# Antibody substitutions against a Methylobacterium response regulatory domain

The site posed a problem of mixed chemistry. Leucine, isoleucine, alanine and proline side chains lay among charged residues and exposed loop backbone, so a binder had to cover a greasy surface without stranding the polar groups around it. The target was a response regulatory domain-containing protein from Methylobacterium, and the binder was an antibody Fv.

Target sequence: MLDGRRVLIVEDEALVALELTEIVTGSNAHAVGPARTNREALALIDLEEIDVAILDLNLADGEATPTAECLIGKGVPVLICTGGVLPRAMRLMWPDLPILRKPLNPDRLVEALGALCAEPVGGGRM

Starting design: VH: QVQLQQSGPRLVRPSQTLSLTCAISGDSIRSGGYVWSWIRQSPSRGLEWLGRTSYLVEFKDDYAVSVKSRITVNPDTSRNQFTLQLNSVTPEDTALYYCARFPARWVRNRDKHYYWGQGTLVTVSS VL: QSALTQPASVSGSPGQSITISCTGTSSDTVGMNHVSWYQQHPDKAPKVLLYEVNKRPSGVSSRFSGSKSGNTASLTISGLQAEDQADYHCSSYADSDVLVFGGGTKLTVL

In silico complex, binder last:
């Protein structure tokens, strides 16, 4: 259940970002972003409280590795939503990253985000 | 409070299937943020990771390349356990087998998330 | 032919410091950022001592420390005690998503 959670959306495709925003807000959660670039995402991470993040692999300014590093470093759970393959660097750094393949199923997305929010994370931000 | 209890045969004949069970108490196999693994140990090869299963919205399996053609790790949510099946065994599969729960690598505070079963010594011989 | 090379044995006297090395054969140092160290006493399952090179779980003595330089990770045990006599294993990732272990190091406390 995502009720009251703050969900960061990092996605450079406008229609996908809109779809993700509507799924998140339809689950009574707060959408943070969307951010289209690592630069925008990092700024939001600096300014906002975030409970879980949805992260595409390829952003307008390159691969999402810097955003993933920052989120994971802060103990924020990350769900990768992608139609592609995880870059080698990310696979080596985080072999256990949660992945949901595109095209997105809203029910599975909400279930995955809810499962990630239920996990203990460092520095309780709830 | 989390306990992993192993069971299974101690003697298996060559060409048969080795089957071991790891029963979980104090936690659920569907808990996110964990990977449920099989690892074996022999004097000649030391510790050897064999494979794992993990849950997000469904179970995902990953296997070591050396055994990928012969191995299956099966979760069973109704009995809260997971099994190892290793087909077509040879005497080189003689080892001490462990099941384990490891935290996913995105989990920041990992100090209370590592649990091992008691070990099962399996001999493969005629 | 382990992907991670450890010395087969090391020894030390009570109170001394010893270091156990763990060297990858790959030039890819990113996998070595995930080095873990395990202590294993006879007839016991391994116990995690360090993860992510140098992070120590609660309940693990500060006498255990870790470091990494290039493709070589090191476990240092300071103030060696008799109960430190055990096998020590490192683990890391290979070029694939495969977890690999070193061959193990038997520490003898003299």
């Amino acid at each position: 259940m995502l009720d009251g959670r703050r969900v960061l959306i990092v996605e450079d495709e406008a229609l996908v970002a809109l779809e993700l925003t509507e799924i998140v807000t339809g689950s009574n959660a707060h959408a943070v972003g969307p951010a289209r670039t690592n630069r925008e995402a990092l700024a939001l991470i600096d300014l906002e409280e975030i409970d879980v993040a949805i992260l595409d692999l390829n952003l307008a300014d390159g691969e999402a590795t810097p955003t993933a590093e920052c989120l994971i470093g802060k103990g924020v759970p990350v769900l990768i939503c992608t139609g592609g393959v995880l870059p080698r660097a990310m696979r080596l750094m985080w072999p256990d990253l949660p992945i949901l393949r595109k095209p997105l199923n809203p029910d599975r997305l909400v279930e995955a985000l809810g499962a990630l929010c239920a996990e203990p994370v460092g520095g309780g931000r709830m | 409070q989390v306990q992993l209890q192993q069971s299974g045969p101690r003697l298996v004949r060559p060409s048969q299937t080795l089957s071991l069970t790891c029963a979980i108490s104090g936690d659920s196999i569907r808990s996110g943020g964990y990977v449920w693994s099989w690892i074996r140990q022999s004097p000649s090869r030391g510790l050897e990771w064999l494979g794992r299963t993990s849950y997000l919205v469904e179970f995902k399996d990953d296997y070591a390349v050396s055994v990928k053609s012969r191995i299956t790790v099966n979760p069973d949510t109704s009995r809260n356990q997971f099994t190892l099946q290793l087909n077509s065994v040879t005497p080189e599969d003689t080892a001490l087998y462990y099941c384990a729960r490891f935290p996913a690598r995105w989990v920041r505070n990992r100090d209370k998330h590592y649990y091992w079963g008691q070990g099962t010594l399996v001999t493969v011989s005629s | 032919q382990s992907a991670l090379t450890q010395p087969a044995s090391v020894s030390g006297s009570p109170g001394q410091s010893i270091t156990i090395s763990c060297t990858g054969t790959s030039s890819d140092t990113v996998g070595m950022n995930h080095v873990s160290w395990y202590q294993q006493h006879p007839d016991k399952a391994p116990k995690v001592l360090l993860y992510e090179v140098n992070k120590r779980p609660s309940g693990v003595s500060s006498r255990f420390s870790g470091s990494k330089s290039g493709n070589t990770a090191s476990l240092t045990i300071s103030g060696l005690q008799a109960e430190d006599q055990a096998d020590y294993h490192c683990s890391s990732y290979a070029d694939s998503d495969v977890l690999v272990f070193g061959g193990g190091t038997k520490l003898t406390v003299l």

All structures and binding outcomes here were computed, and none was checked by experiment. Binder residues carry H: for the heavy chain or L: for the light chain and are numbered sequentially along each chain, without an antibody numbering scheme. Target residues have no prefix. Each mutant was compared with the baseline, meaning the best design up to that point.

Mutant 1. The L:H34->F mutant was built from the starting design and was predicted to be the weaker binder. In CDR-L1, the histidine had rested against M93 and hydrogen-bonded to its backbone. Phenylalanine offered a ring with no polar atoms, so loss of that bond was a plausible cause, although the mutant could not be placed reliably on the target. The histidine stayed.

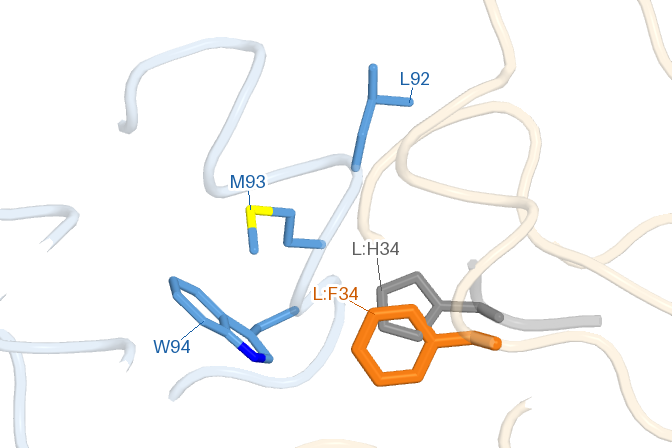
The L:H34->F mutant is laid onto the baseline pose beside target L92, M93 and W94, with the old side chain gray, the new one orange and target residues blue. The close-ups each come from a single predicted structure, whose polar contacts are dashed; the text counts only contacts that most of the models share.

Mutant 2. Predicted binding deteriorated after L:D95->R. This CDR-L3 aspartate had formed a salt bridge with target R88. No dependable pose emerged for the mutant, but reversing the charge would have brought like charges together, making repulsion a likely explanation. The substitution was dropped.

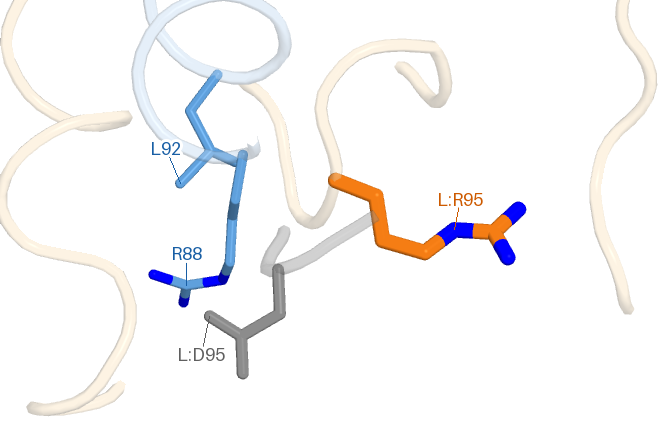
The L:D95->R mutant is overlaid on the baseline pose near target R88 and L92.

Mutant 3. Adding L:V30->A was expected to make binding weaker, though with some doubt. The CDR-L1 valine had only grazed L92, and the placement of the mutant was uncertain. So marginal a contact did little to explain the result, and the starting design remained the baseline.

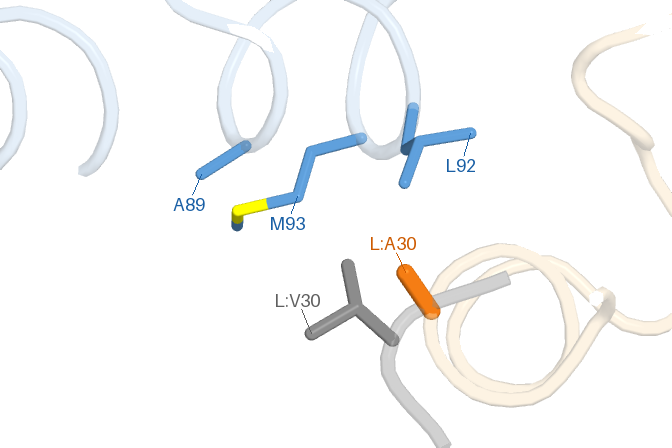
L:V30->A is shown with target A89, L92 and M93.

Mutant 4. Built from the baseline, the H:R105->S mutant was predicted to be a far stronger binder. The CDR-H3 arginine had lain against P95 and D96, with its backbone hydrogen-bonded to D96. Serine kept the backbone bond, added a side-chain hydrogen bond to D96 and packed against W94. Elsewhere, H:V35 and H:R52 gained packing on D96 and H:W106 reached I72, while the H:Y55 hydrogen bond to E111 and the L:D95 salt bridge to R88 were lost. A small hydroxyl side chain apparently let the loop seat more closely, outweighing those losses. This mutant became the baseline.

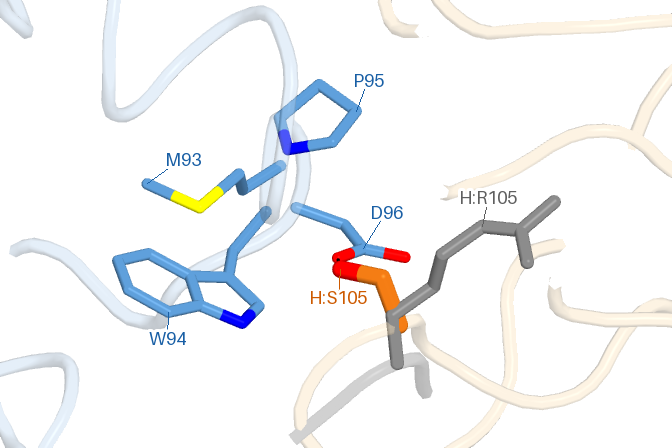
H:R105->S is shown beside target M93, W94, P95 and D96.

Mutant 5. After H:W106->I, modelled binding deteriorated. The CDR-H3 tryptophan had spanned I72, D96, L97, P98 and L116 and hydrogen-bonded to the D96 backbone. Isoleucine touched only W94, L97 and P98. It probably lacked both the reach and the polar nitrogen of the indole ring, and the return of the L:D95 salt bridge to R88 did not compensate. Tryptophan was kept.

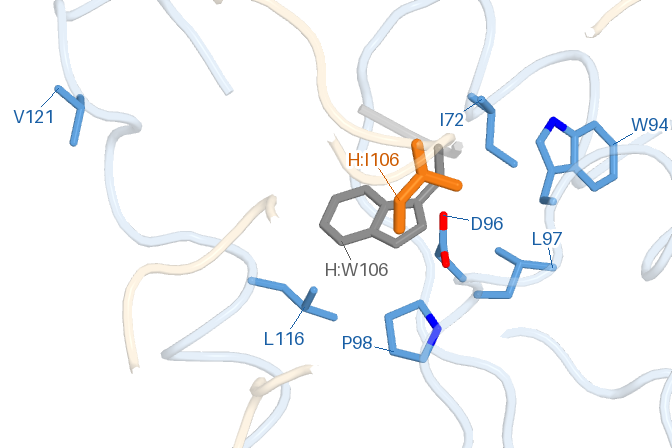
H:W106->I is shown among target I72, W94, D96, L97, P98 and L116.

Mutant 6. Adding H:G33->R and H:S54->Y together was expected to make binding tighter. Neither original residue had held a steady contact with the target. In CDR-H1, the new arginine hydrogen-bonded to the backbone of L116 and A118 and leaned on P120, while the CDR-H2 tyrosine packed against D96. The L:D95 salt bridge to R88 returned, and H:R108 lost contact with I72. Both larger side chains seemed to reach unused surface, but their contributions could not be separated. Both were carried forward.

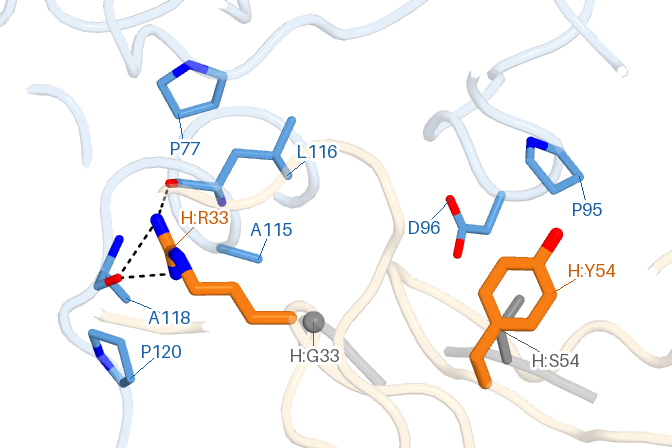
H:G33->R and H:S54->Y are shown with target residues including D96, L116, A118 and P120.

Mutant 7. The H:S105->R mutant, made from the new baseline, was computed to be a much weaker binder. Arginine retained the backbone hydrogen bond to D96 but gave up the side-chain bond and packed on P95 in place of W94. H:Y54 also came away from D96. The reversal agreed with mutant 4 and suggested that a bulky side chain here disturbed the fit around D96, despite its complementary charge. Serine stayed.

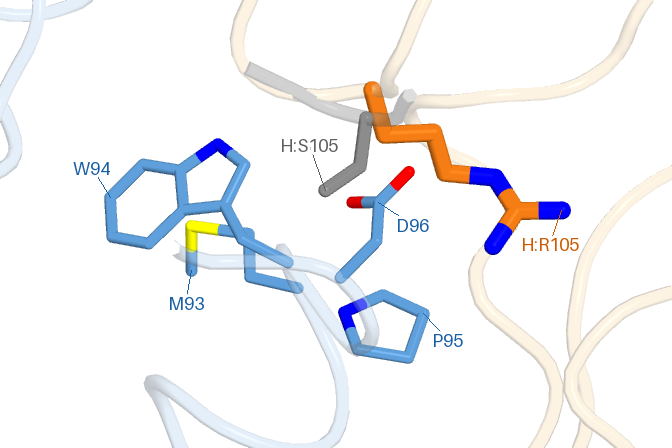
H:S105->R is shown next to target M93, W94, P95 and D96.

Mutant 8. Predicted binding fell after H:W106->F. Phenylalanine still met I72, D96, L97 and P98, but it lost tryptophan's contacts with P77 and L116 and the hydrogen bond to the D96 backbone. Aromatic character alone therefore appeared insufficient, and the baseline was unchanged.

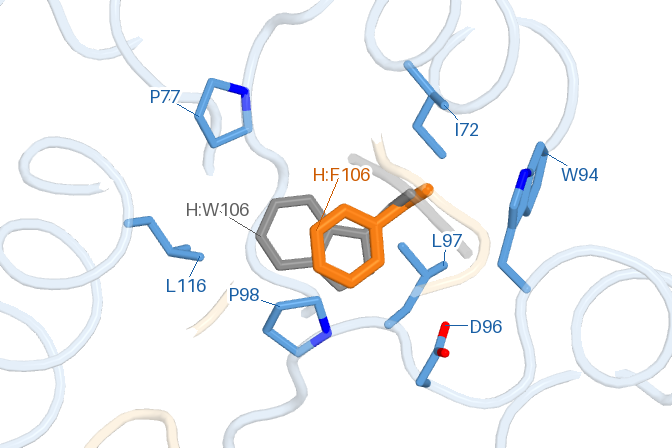
H:W106->F is shown among target I72, P77, D96, L97, P98 and L116.

Mutant 9. Adding H:G32->V was predicted to tighten binding. The CDR-H1 glycine had made no lasting contact, whereas valine packed against A115 on a target helix. H:K60 also gained a hydrogen bond to the backbone of I99. A compact nonpolar group plausibly suited the alanine's methyl, although the distant hydrogen bond may have shared in the gain. The valine joined the baseline.

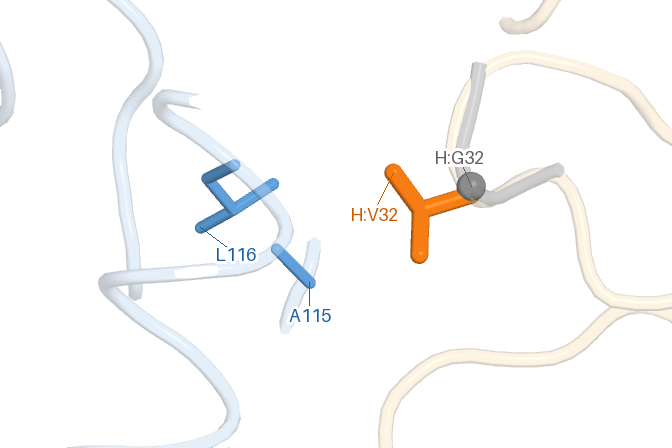
H:G32->V is shown beside target A115 and L116.

Mutant 10. The mutant carrying H:W106->M and H:R108->K, both in CDR-H3, was modelled as a weaker binder than the baseline. Methionine kept I72, P77, L97 and P98 and added V78, but lost L116 and D96, including the hydrogen bond. The arginine had touched G75 and formed a salt bridge with E119; lysine instead touched G73 and made a backbone-to-backbone hydrogen bond with V121. H:S31, H:V32 and H:R33 gained contacts with E119 as H:R33 let go of L116, A118 and P120. Neither substitution could be blamed alone for this rearrangement, and neither was kept.

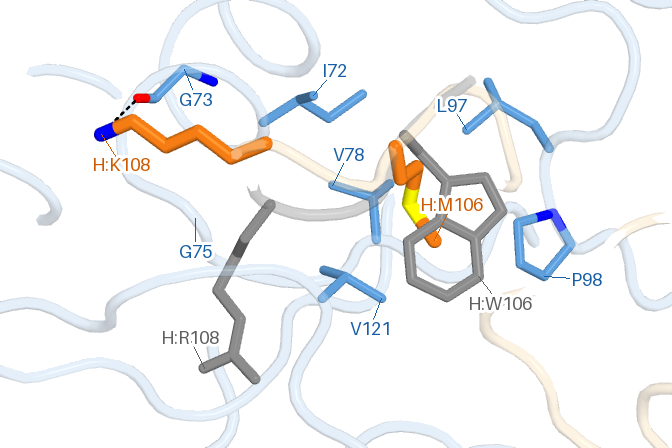
H:W106->M and H:R108->K are shown with target I72, G73, G75, V78, L97, P98 and V121.

Mutant 11. Computed binding remained comparable after L:A94->V. Alanine and valine alike only brushed L92 from CDR-L3, and the neighbouring L:D95 lost its packing against R88. The added methyl groups seemed to find little surface to cover, so the baseline kept alanine.

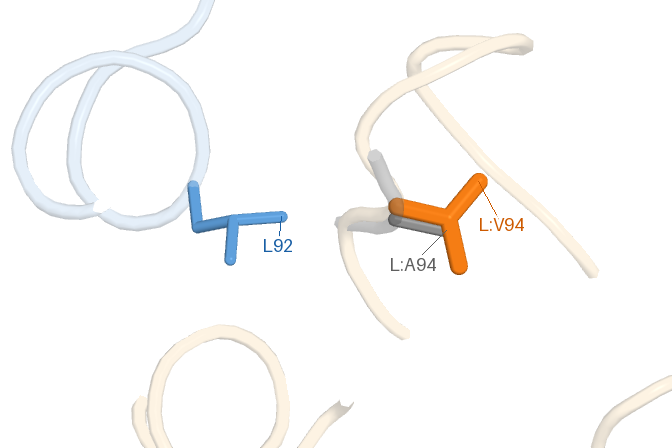
L:A94->V is shown near target L92.

Mutant 12. Adding H:V57->R was expected to make binding far weaker. The CDR-H2 valine had sat against the target helix at R108, E111 and A112. The mutant gave no trustworthy pose, so its contacts were unknown. A long, positive side chain might have crowded the helix or been repelled by target R108. Valine was retained.

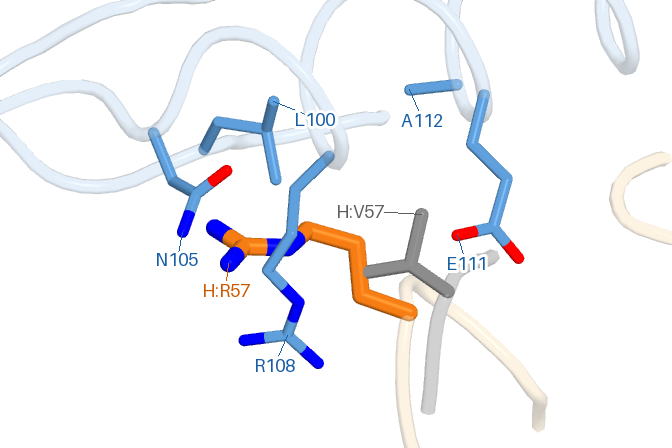
The H:V57->R mutant is laid onto the baseline pose near target L100, N105, R108, E111 and A112.

Mutant 13. The mutant with H:Y54->H and H:V57->E was predicted to be neither stronger nor weaker than the baseline. Histidine packed on D96 as tyrosine had, and H:A104 gained contact there too. Glutamate gave up valine's contacts with E111 and A112, but lay against L100 and target R108 and formed a salt bridge with the latter. This looked like an even trade and fitted the charge argument for mutant 12, though the paired substitutions could have offset each other. Neither was carried forward.

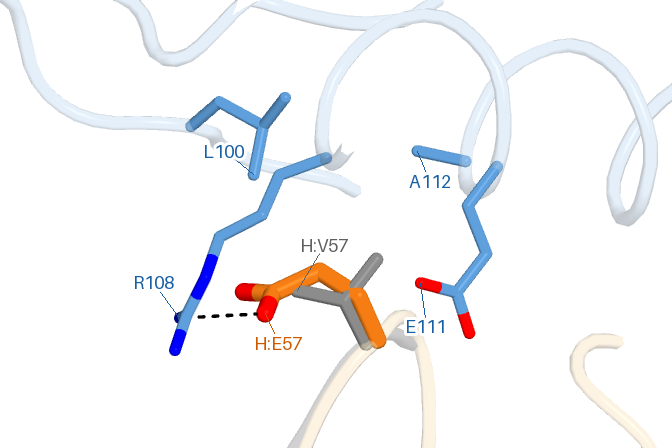
H:V57->E is shown with target L100, R108, E111 and A112.

Mutant 14. After H:W106->L and H:D111->N, predicted binding deteriorated sharply. The binder shifted on the target. Leucine kept I72, L97 and P98 and picked up W94 and V121, but lost P77, L116 and all contact with D96. The CDR-H3 aspartate had only skimmed P120, and asparagine held no steady contact. The H:R33 hydrogen bonds to L116 and A118 and the H:R108 salt bridge to E119 also disappeared. Earlier mutants made the missing tryptophan a likely contributor, but the asparagine's share was unresolved. The baseline stood.

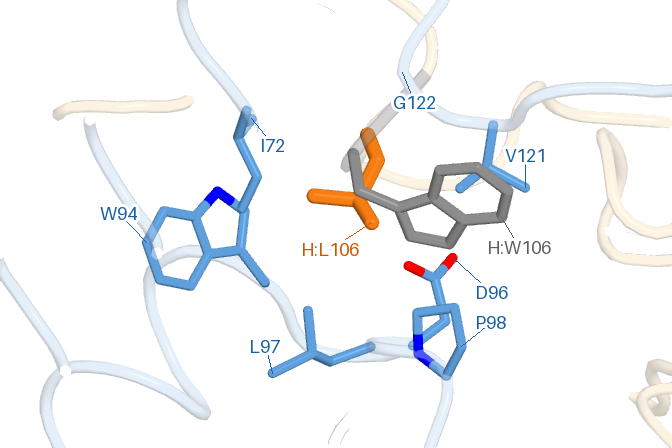
H:W106->L is shown among target I72, W94, D96, L97, P98 and V121.

Mutant 15. Adding H:Y54->F and H:V57->S was expected to leave binding about the same. Phenylalanine preserved the packing on D96, suggesting that this contact did not need the tyrosine hydroxyl. Where valine had packed against the helix, serine made only glancing contact with target L100, R108, E111 and A112. H:L56 lost L116, while H:H113 gained G124 and M126, which may have balanced the looser fit. Neither substitution was adopted.

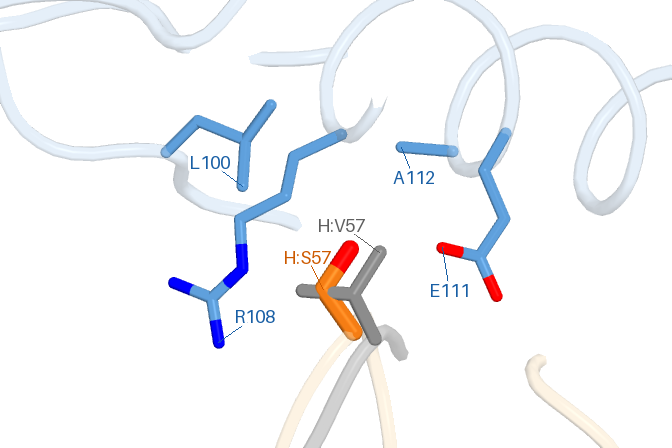
H:V57->S is shown beside target L100, R108, E111 and A112.

Mutant 16. The H:W106->F mutant was rebuilt from the baseline that now included H:V32, and it was again predicted to be the weaker binder. This time phenylalanine reached L116 as well as I72, D96, L97 and P98, but it still lacked the P77 contact and the hydrogen bond to the D96 backbone. Those losses were shared with mutant 8 and were therefore the likelier cause in both. Tryptophan stayed.

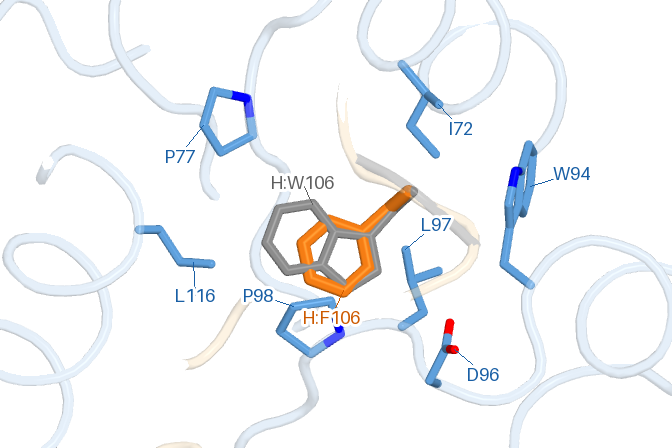
H:W106->F is shown with target I72, P77, D96, L97, P98 and L116.

The best design overall was mutant 9, which carried H:G32->V, H:G33->R, H:S54->Y and H:R105->S with an unchanged light chain. Its interface was modelled with confidence, and it was predicted to bind far better than the starting design.

Final design: VH: QVQLQQSGPRLVRPSQTLSLTCAISGDSIRSVRYVWSWIRQSPSRGLEWLGRTYYLVEFKDDYAVSVKSRITVNPDTSRNQFTLQLNSVTPEDTALYYCARFPASWVRNRDKHYYWGQGTLVTVSS VL: QSALTQPASVSGSPGQSITISCTGTSSDTVGMNHVSWYQQHPDKAPKVLLYEVNKRPSGVSSRFSGSKSGNTASLTISGLQAEDQADYHCSSYADSDVLVFGGGTKLTVL

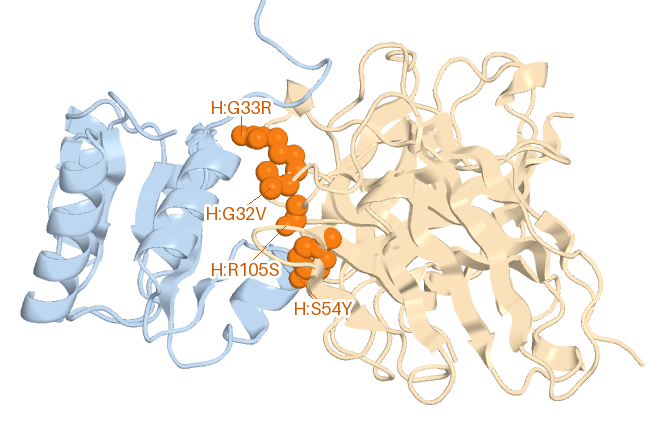
The whole final complex is shown with the target pale blue, the binder pale orange and the side chains that differ from the start as orange spheres.

The predictions favored an interface centred on target D96 and the nonpolar patch beside it. H:105 did much better with a small hydrogen-bonding serine than with arginine. H:106 did best with tryptophan, which covered I72, P77, L97, P98 and L116 while bonding to the D96 backbone. Around that centre, the predictions favored a compact hydrophobic residue at H:32 against A115, and arginine at H:33 toward the L116 and A118 backbone in combination with a ring at H:54 against D96. In the light chain they favored histidine at L:34 beside M93 and an acid at L:95 facing R88.

There was some latitude at L:94 and, in the pairs tried, at H:54 and H:57. The changes to avoid, as computed, were replacing H:W106 with a smaller hydrophobic residue, putting a nonpolar ring at L:34, and placing arginine at H:105, at L:95 opposite target R88, or at H:57 opposite target R108.